An aspartate sat on a loop at the edge of a small patch of strands, with charged, aromatic and aliphatic binder side chains gathered around it. It belonged to the target, the Filamentation induced by cAMP protein Fic-like C-terminal domain-containing protein from Eubacteriales, and the binder was a nanobody. Every structure and outcome here was computed, and none was tested experimentally.

The target sequence, possibly a single domain: MLSQIDKSLDDISIQVSESDAYISEAIKKLLEVMEYDIPYTSKILMEKLGLKSKEGFRRNYLRPAIDMNLICMTIPDKPNSRNQRYVKV

The starting nanobody: QVQLQESGGGLVQPGGSLRLSCAASGFTSDIILSRWYRQAPGEEREFVAFILSVNGKTNYADSVKGRFTISRDNGKNTLYLQMNSLKPEDTAVYFCVAITESGERSWGQGTQVTVSS

Here is the predicted structure of the unmutated complex.
């Protein structure tokens, strides 16, 4: 029981540390390829970043930047809309 | 044919107030992000303030915090900038920008604000 708890806390600490560092670098790269007041598609942003995984792009780039209010969705009520665009805030 | 029209600029004394308006027309969907910029002669265009329609989040340049307030009229697609305690350094052409749900983007033509004694 104690070993299970210790392992969980250790795992959480490691994930948070690595995730925070990766997200910060990812957010920096995302903002560098975006100009203000221009709405971008996921496809164009992924091309500019050299990314192939849409899931990885959403998890490591889009979601963190949206949560920090550094970019916004044009259609926030429909996150998966085919017409979705992203704007640097 | 998205169009933005700024108005409300003019000549005002230091310490005075002005309210700028930005009326939007020709959009096919709701505006989701609105921003004010300003540009003084010989200077680069400077961010002033933005507002997100989805959650009302606002932000301001440090130089205008506490003096300027950005807002929207919920039913009219009209953006406002209330400018209080104006200083000579606020003299500029003020521009609005709007971005819609469908990804339309537009700029206004600008309105002159002059703060002089």
């Amino acid at each position: 029981m104690l070993s299970q708890i210790d392992k969980s806390l250790d795992d959480i600490s490691i994930q948070v540390s690595e995730s925070d560092a990766y997200i910060s670098e990812a957010i920096k790269k995302l903002l560098e390829v975006m100009e203000y007041d221009i709405p971008y598609t996921s496809k164009i942003l992924m091309e500019k970043l050299g990314l192939k995984s849409k899931e990885g792009f959403r998890r490591n780039y889009l979601r963190p930047a949206i949560d920090m209010n550094l970019i916004c969705m044009t259609i926030p009520d429909k996150p998966n809309s085919r017409n979705q665009r992203y704007v640097k805030v | 044919q998205v169009q933005l029209q700024e108005s409300g600029g003019g000549l005002v004394q230091p310490g005075g107030s002005l309210r700028l308006s930005c009326a939007a027309s020709g959009f096919t969907s709701d505006i989701i992000l609105s921003r004010w910029y300003r540009q003084a002669p010989g200077e680069e265009r400077e961010f002033v303030a933005f507002i997100l329609s989805v959650n009302g989040k606002t932000n301001y340049a440090d130089s205008v915090k506490g003096r300027f307030t950005i807002s929207r009229d919920n039913g009219k697609n009209t953006l406002y900038l209330q400018m209080n305690s104006l200083k000579p350094e606020d003299t500029a052409v003020y521009f609005c920008v709007a971005i819609t749900e469908s990804g339309e983007r537009s700029w206004g033509q600008g309105t002159q604000v002059t703060v002089s004694s």

With each chain numbered sequentially, rather than by an antibody scheme, that aspartate was Asp37. Each nanobody mutant was built from and compared with the reference, the best design up to that point.

## Arg35 and Arg105

Arg35→Asp/Arg105→Asn replaced two binder arginines. Arg35, in CDR1, had formed a salt bridge with target Asp37, hydrogen-bonded to the Lys88 backbone and touched Val89. Arg105, in CDR3, had lain against target Asp37 and Ile38, hydrogen-bonding to the former's backbone.

The mutant ranked far worse and could not be placed reliably on the target. Putting a carboxylate beside Asp37 probably turned attraction into repulsion, though either replacement could have contributed.

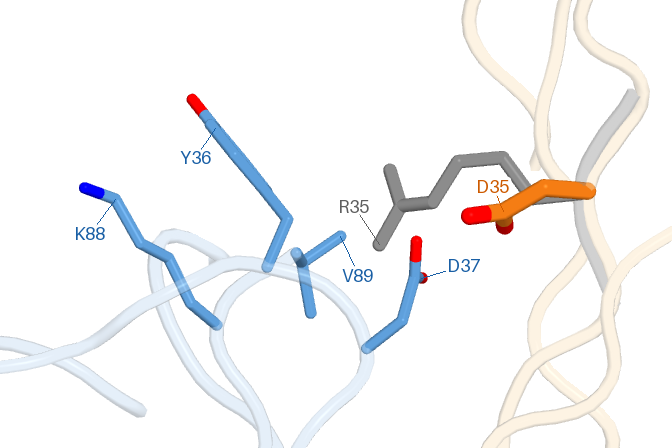
Arg35→Asp is laid onto the earlier pose near Tyr36, Asp37, Lys88 and Val89, with the old side chain gray, the new one orange and target residues blue. In every panel, a dashed line is a polar contact in that particular model; only those that persist from model to model count as bonds in the text.

## Ile32, Leu33 and Thr100

Next came Ile32→Leu/Leu33→Ala/Thr100→Ser. In CDR1, Ile32 had rested on target Thr74 and Leu33 on Val87, while Thr100 in CDR3 only grazed Thr74.

The combination was predicted to be severely damaging, and its binding position was uncertain. Alanine may have been too short to cover the hydrophobic Val87, but its effect was not isolated.

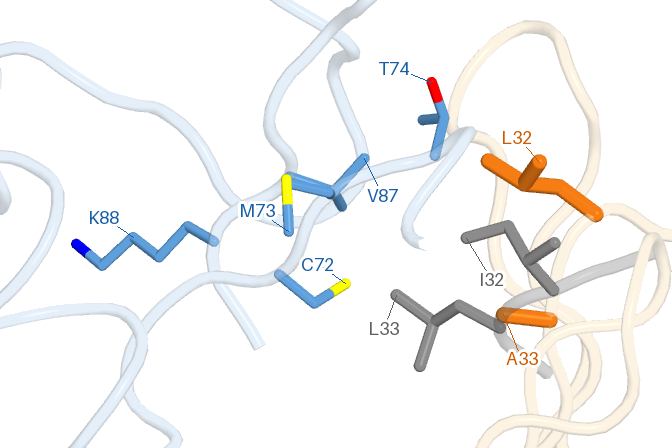
Ile32→Leu/Leu33→Ala is shown with target Cys72, Met73, Thr74, Val87 and Lys88.

## Asn55

Asn55→Tyr enlarged a CDR2 residue that had only brushed target Asn69.

This mutant ranked worse and was dropped. With no dependable model of the complex, contacts could not explain why.

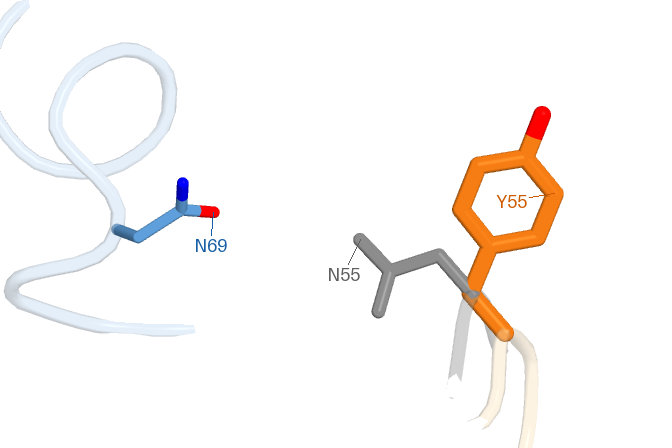
Asn55→Tyr is overlaid on the earlier pose beside target Asn69.

## Phe50

Phe50→Val removed a CDR2 ring that had leaned on target Val89.

The replacement was predicted to be tolerated, ranking about level with the reference, which stayed in place. Valine still reached Val89, although binder Ile99 lost contact with target Val87. A smaller hydrophobic group apparently sufficed in this pose.

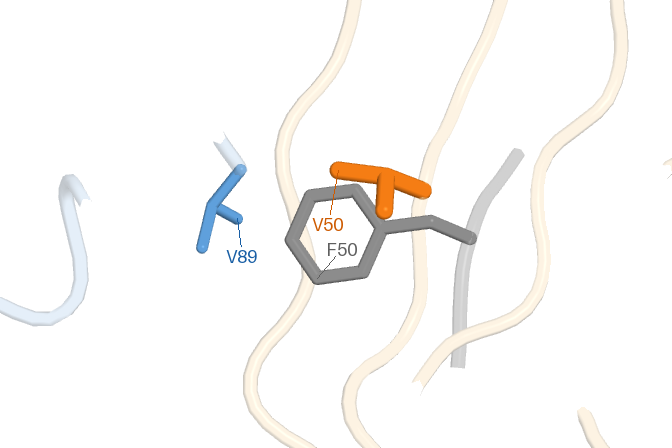
Phe50→Val is shown against target Val89.

## Val54 and Asn55

Val54→Ile/Asn55→Val altered neighbors in CDR2. Val54 had sat against target Pro76, and Asn55 at the fringe of Asn69.

The pair was predicted to bind worse, with no clear docking arrangement. The loop may have accommodated adjacent beta-branched residues poorly.

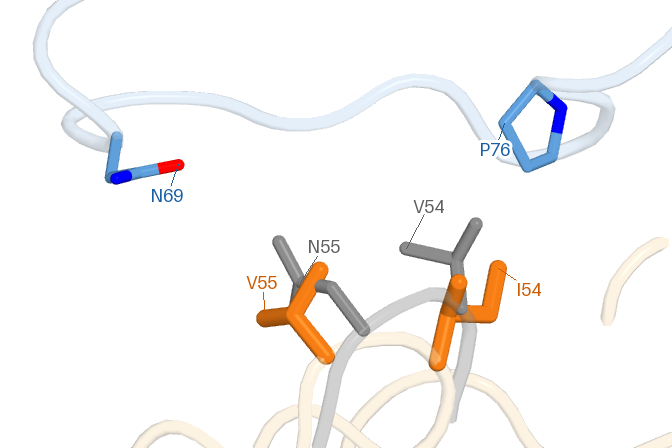
Val54→Ile/Asn55→Val appears with target Asn69 and Pro76.

## Ile32 and Glu101

Ile32→His/Glu101→Lys changed binder residues that met target Thr74, Ile32 by packing and Glu101, in CDR3, through a backbone hydrogen bond.

The mutant ranked far worse and had no trustworthy pose. A backbone bond can survive a side-chain swap, so the polar histidine or the reversed charge seemed a likelier cause.

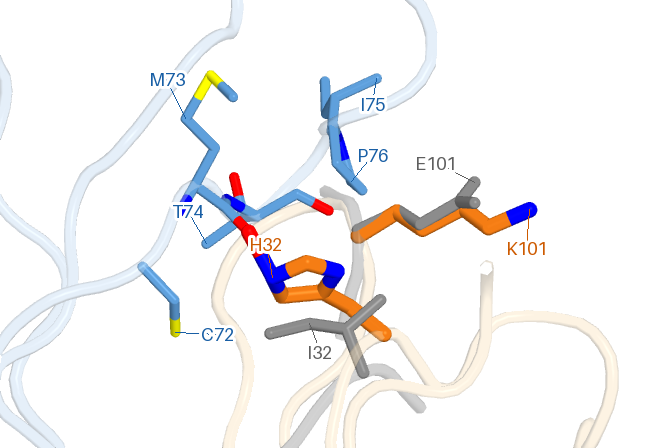
Ile32→His/Glu101→Lys is drawn beside the target stretch from Cys72 to Pro76.

## Leu33, Asn55 and Gly103

Leu33→Phe/Asn55→Tyr/Gly103→Pro, still made on the starting design, involved every CDR. Leu33 had contacted target Val87, while Asn55 had skimmed Asn69 and Gly103 had scarcely reached Pro39 and Arg85.

The mutant ranked better and became the reference. The nanobody shifted, and Tyr55 now lay along target Ile75, Pro76 and Asp77, hydrogen-bonding to the last. Phe33 spanned target Asp37 and Val87, and Pro103 met Pro39. Binder Ile32 also gained Pro39, and Phe50 gained Cys72 and Val87. In exchange, binder Tyr37 and Val97 stopped packing against Asp37, and Leu52 left Cys72.

Since Asn55→Tyr alone had ranked worse, its new contacts probably depended on the accompanying replacements and the shifted pose.

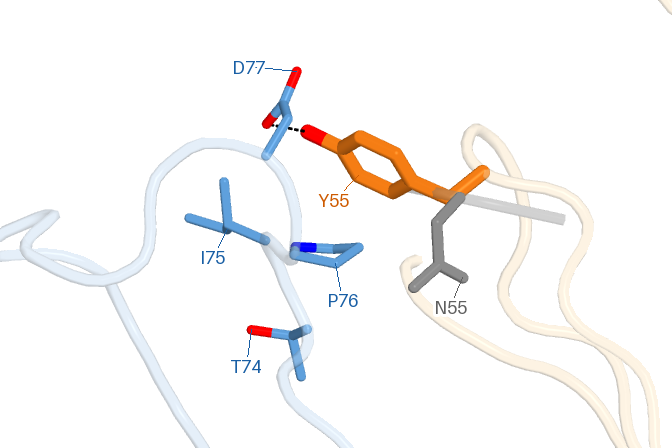
Asn55→Tyr is shown by target Thr74, Ile75, Pro76 and Asp77, with the old binder laid onto the new pose.

## Leu52, Tyr55 and Pro103

Leu52→Lys/Tyr55→Ile/Pro103→Phe followed. In CDR2, Leu52 had covered target Thr74 and Pro76, next to Tyr55 on Ile75 through Asp77. Binder Pro103 had rested on Pro39.

These replacements were predicted to destabilize the complex greatly, and no reliable pose emerged. A charge at a packing position, the lost tyrosine hydrogen bond and extra bulk beside Pro39 were all plausible causes.

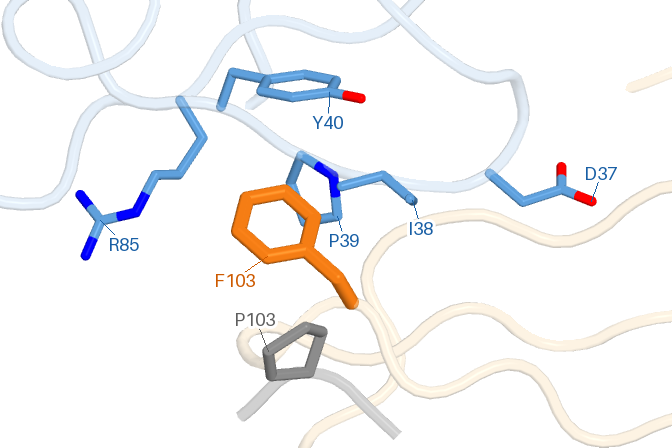
Pro103→Phe is superimposed on the earlier pose near target Asp37, Ile38, Pro39, Tyr40 and Arg85.

## Asn59

Asn59→Tyr put a ring at a CDR2 position that had touched target Val89.

The replacement was predicted to be advantageous and was carried forward. Tyr59 kept Val89 and extended to target Asn69 and Cys72. Binder Lys57 gave up its hydrogen bond to Asn69 and its contact with Cys72, and Ile32 lost Pro39. The gain belonged to this single replacement, probably because a broad ring covered the patch more fully than a small amide.

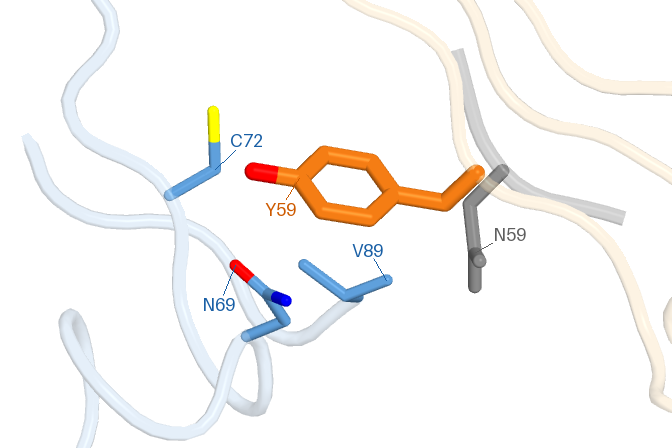
Asn59→Tyr is shown with target Asn69, Cys72 and Val89.

## Tyr55, Tyr59 and Ile99

Tyr55→Asn/Tyr59→Asn/Ile99→Val restored two asparagines and trimmed a CDR3 side chain. Tyr55 had lined the target's Ile75 to Asp77 loop, Tyr59 had covered Asn69, Cys72 and Val89, and Ile99 had touched Asp37 and Pro39.

The mutant ranked worse and was set aside. Asn55 merely grazed Pro76, and Asn59 lost Cys72, though it hydrogen-bonded to Asn69 and kept Val89. Val99 retained the isoleucine's partners. Binder Ile32, Phe50 and Val54 picked up Pro39, Val89 and Pro76, respectively, which apparently did not make up for the missing rings.

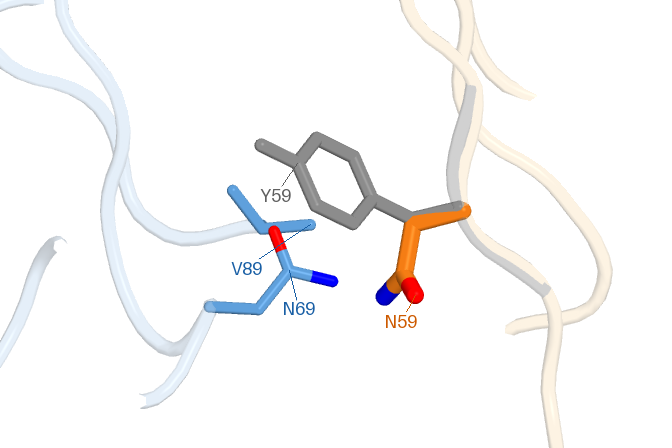
Tyr59→Asn appears near target Asn69 and Val89, with the old binder overlaid on the new pose.

## Phe33

Phe33→Asp exchanged the CDR1 ring that bridged target Asp37 and Val87 for a short acid.

Predicted binding was far worse, and the nanobody's placement became uncertain. The replacement likely both uncovered Val87 and brought a repelling charge up to Asp37.

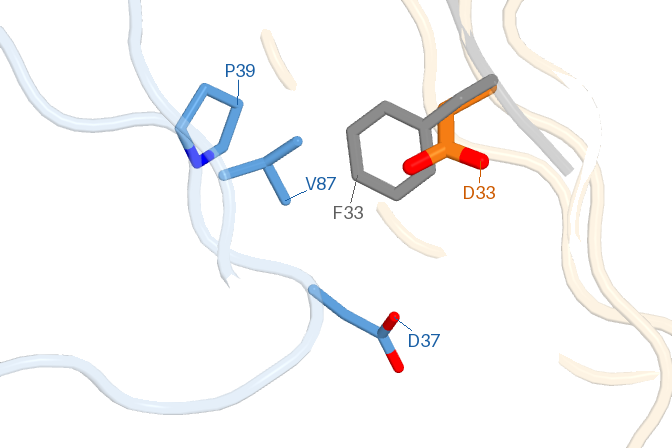
Phe33→Asp is laid onto the earlier pose among target Asp37, Pro39 and Val87.

## Arg35, Tyr55 and Ile99

The next mutant carried Arg35→Tyr/Tyr55→Leu/Ile99→Lys. Arg35 had paired with target Asp37 and the Lys88 backbone, Tyr55 had packed along the loop and hydrogen-bonded to Asp77, and Ile99 had adjoined Asp37 and Pro39.

It ranked far worse, without a credible pose. Tyrosine could not supply the salt bridge, nor leucine the side-chain hydrogen bond, and a lysine near Asp37 evidently did not compensate. Their separate costs remained unknown.

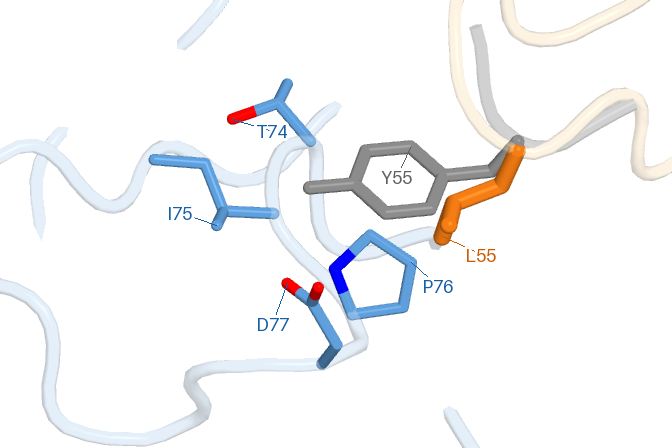
Tyr55→Leu is placed on the earlier pose beside target Thr74, Ile75, Pro76 and Asp77.

## Ile99 and Ser102

Ile99→Val/Ser102→Asp stayed within CDR3, where Ile99 had packed against target Asp37 and Pro39 and Ser102 had no consistent partner.

The pair was predicted to stabilize the complex and was adopted. Val99 touched the same residues and Asp102 found no lasting contact, so the interface did not explain the gain. The result did suggest that the earlier mutant containing Val99 had suffered mainly from losing its tyrosines.

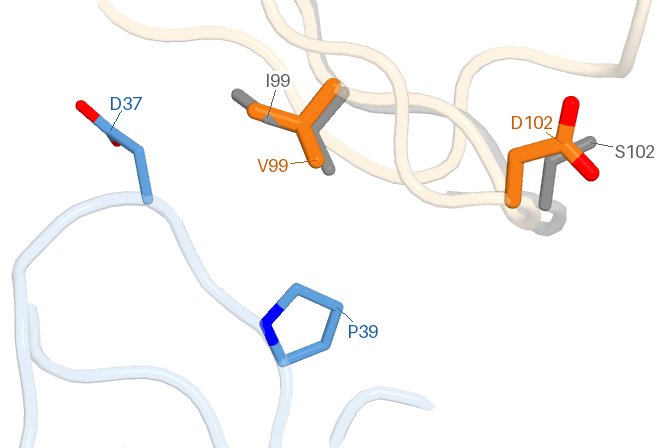
Ile99→Val/Ser102→Asp is shown with target Asp37 and Pro39.

## Val54, Glu104 and Arg105

Of the binder residues changed in Val54→Ser/Glu104→Val/Arg105→Leu, only Arg105 had steadily engaged the target in the reference, hydrogen-bonding to the Tyr36 backbone and lying against Asp37.

This mutant ranked better and took over as the reference. Leu105 kept the Asp37 packing without the hydrogen bond, while Ser54 and Val104 made no persistent contact. Position 105 therefore seemed not to need a positive charge, although the source of the improvement was unclear.

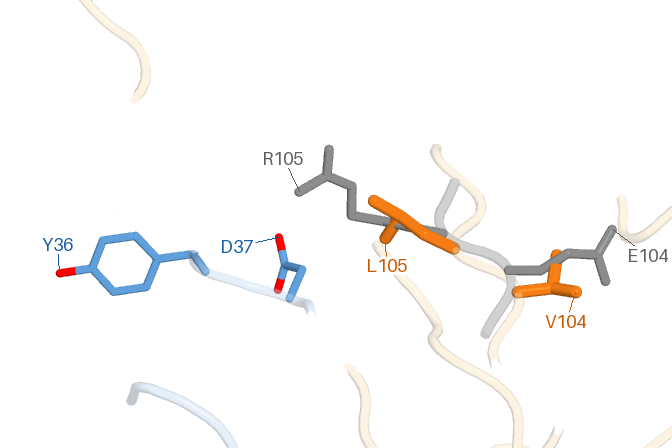
Glu104→Val/Arg105→Leu is drawn near target Tyr36 and Asp37.

## Ile32 and Tyr55

Ile32→Val/Tyr55→Asn shortened two binder side chains. Ile32 had by now returned to target Pro39, and Tyr55 had kept its place on Ile75, Pro76 and Asp77.

The combination was predicted to be damaging and was not kept. Val32 touched Thr74 instead, and Asn55 hardly reached Pro76 and Asp77. Binder Ser54 gained a hydrogen bond to the Thr74 backbone, probably too little to offset the lost contacts.

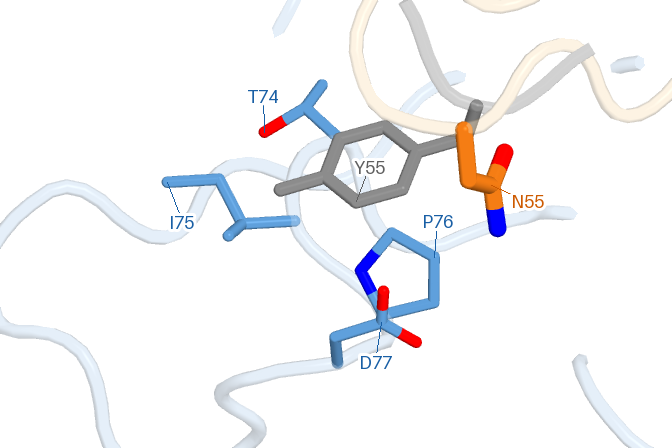
Tyr55→Asn is shown along target Thr74, Ile75, Pro76 and Asp77.

## Ile32 and Lys57

Ile32→Ser/Lys57→Gln replaced the isoleucine on target Pro39 and a CDR2 lysine that no longer had a regular partner.

The mutant ranked far worse, and its pose could not be established. Losing nonpolar contact with Pro39 was the more obvious explanation, but an effect of the glutamine could not be excluded.

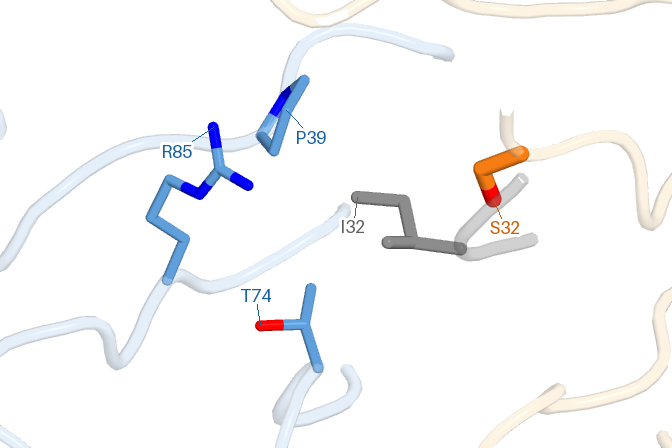
Ile32→Ser is overlaid on the earlier pose near target Pro39, Thr74 and Arg85.

## What the predictions favored

The best design was the reference established by Val54→Ser/Glu104→Val/Arg105→Leu. It also carried Leu33→Phe/Asn55→Tyr/Asn59→Tyr/Ile99→Val/Ser102→Asp/Gly103→Pro, ranked far better than the start and had a confidently modelled interface.

Its sequence: QVQLQESGGGLVQPGGSLRLSCAASGFTSDIIFSRWYRQAPGEEREFVAFILSSYGKTYYADSVKGRFTISRDNGKNTLYLQMNSLKPEDTAVYFCVAVTEDPVLSWGQGTQVTVSS

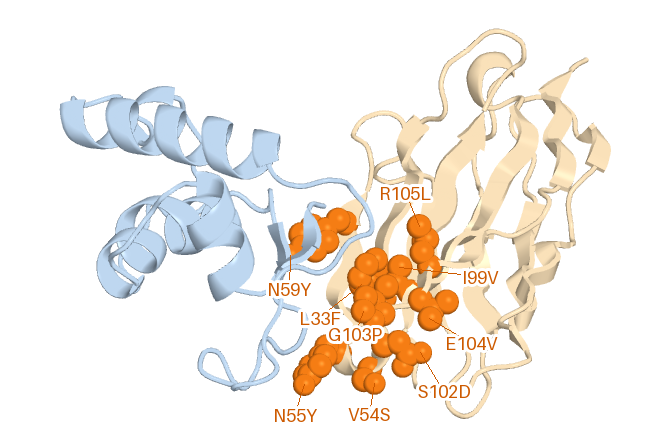
The whole final complex is shown with the target pale blue, the binder pale orange and side chains that differ from the start as orange spheres.

The predictions favored a binder that gave target Asp37 polar partners amid nonpolar packing. Binder Arg35 supplied the salt bridge and framework Tyr37 a hydrogen bond, with Phe33, Val99 and Leu105 packed around the aspartate. Nearby, target Pro39 suited the nonpolar Ile32, Phe33, Val99 and Pro103.

Across CDR2, the predictions favored aromatic and aliphatic coverage. Binder Phe50 lay on target Cys72 and Val87, Leu52 on Thr74 and Pro76, and Tyr59 on Asn69, Cys72 and Val89. Tyr55 fitted the target's Ile75 to Asp77 loop, but only once other replacements accompanied it.

The clearest thing to avoid was an acid at binder position 33. Mutants that removed Arg35, made position 32 polar or gave up the established Tyr55 also ranked worse, although each carried other replacements too.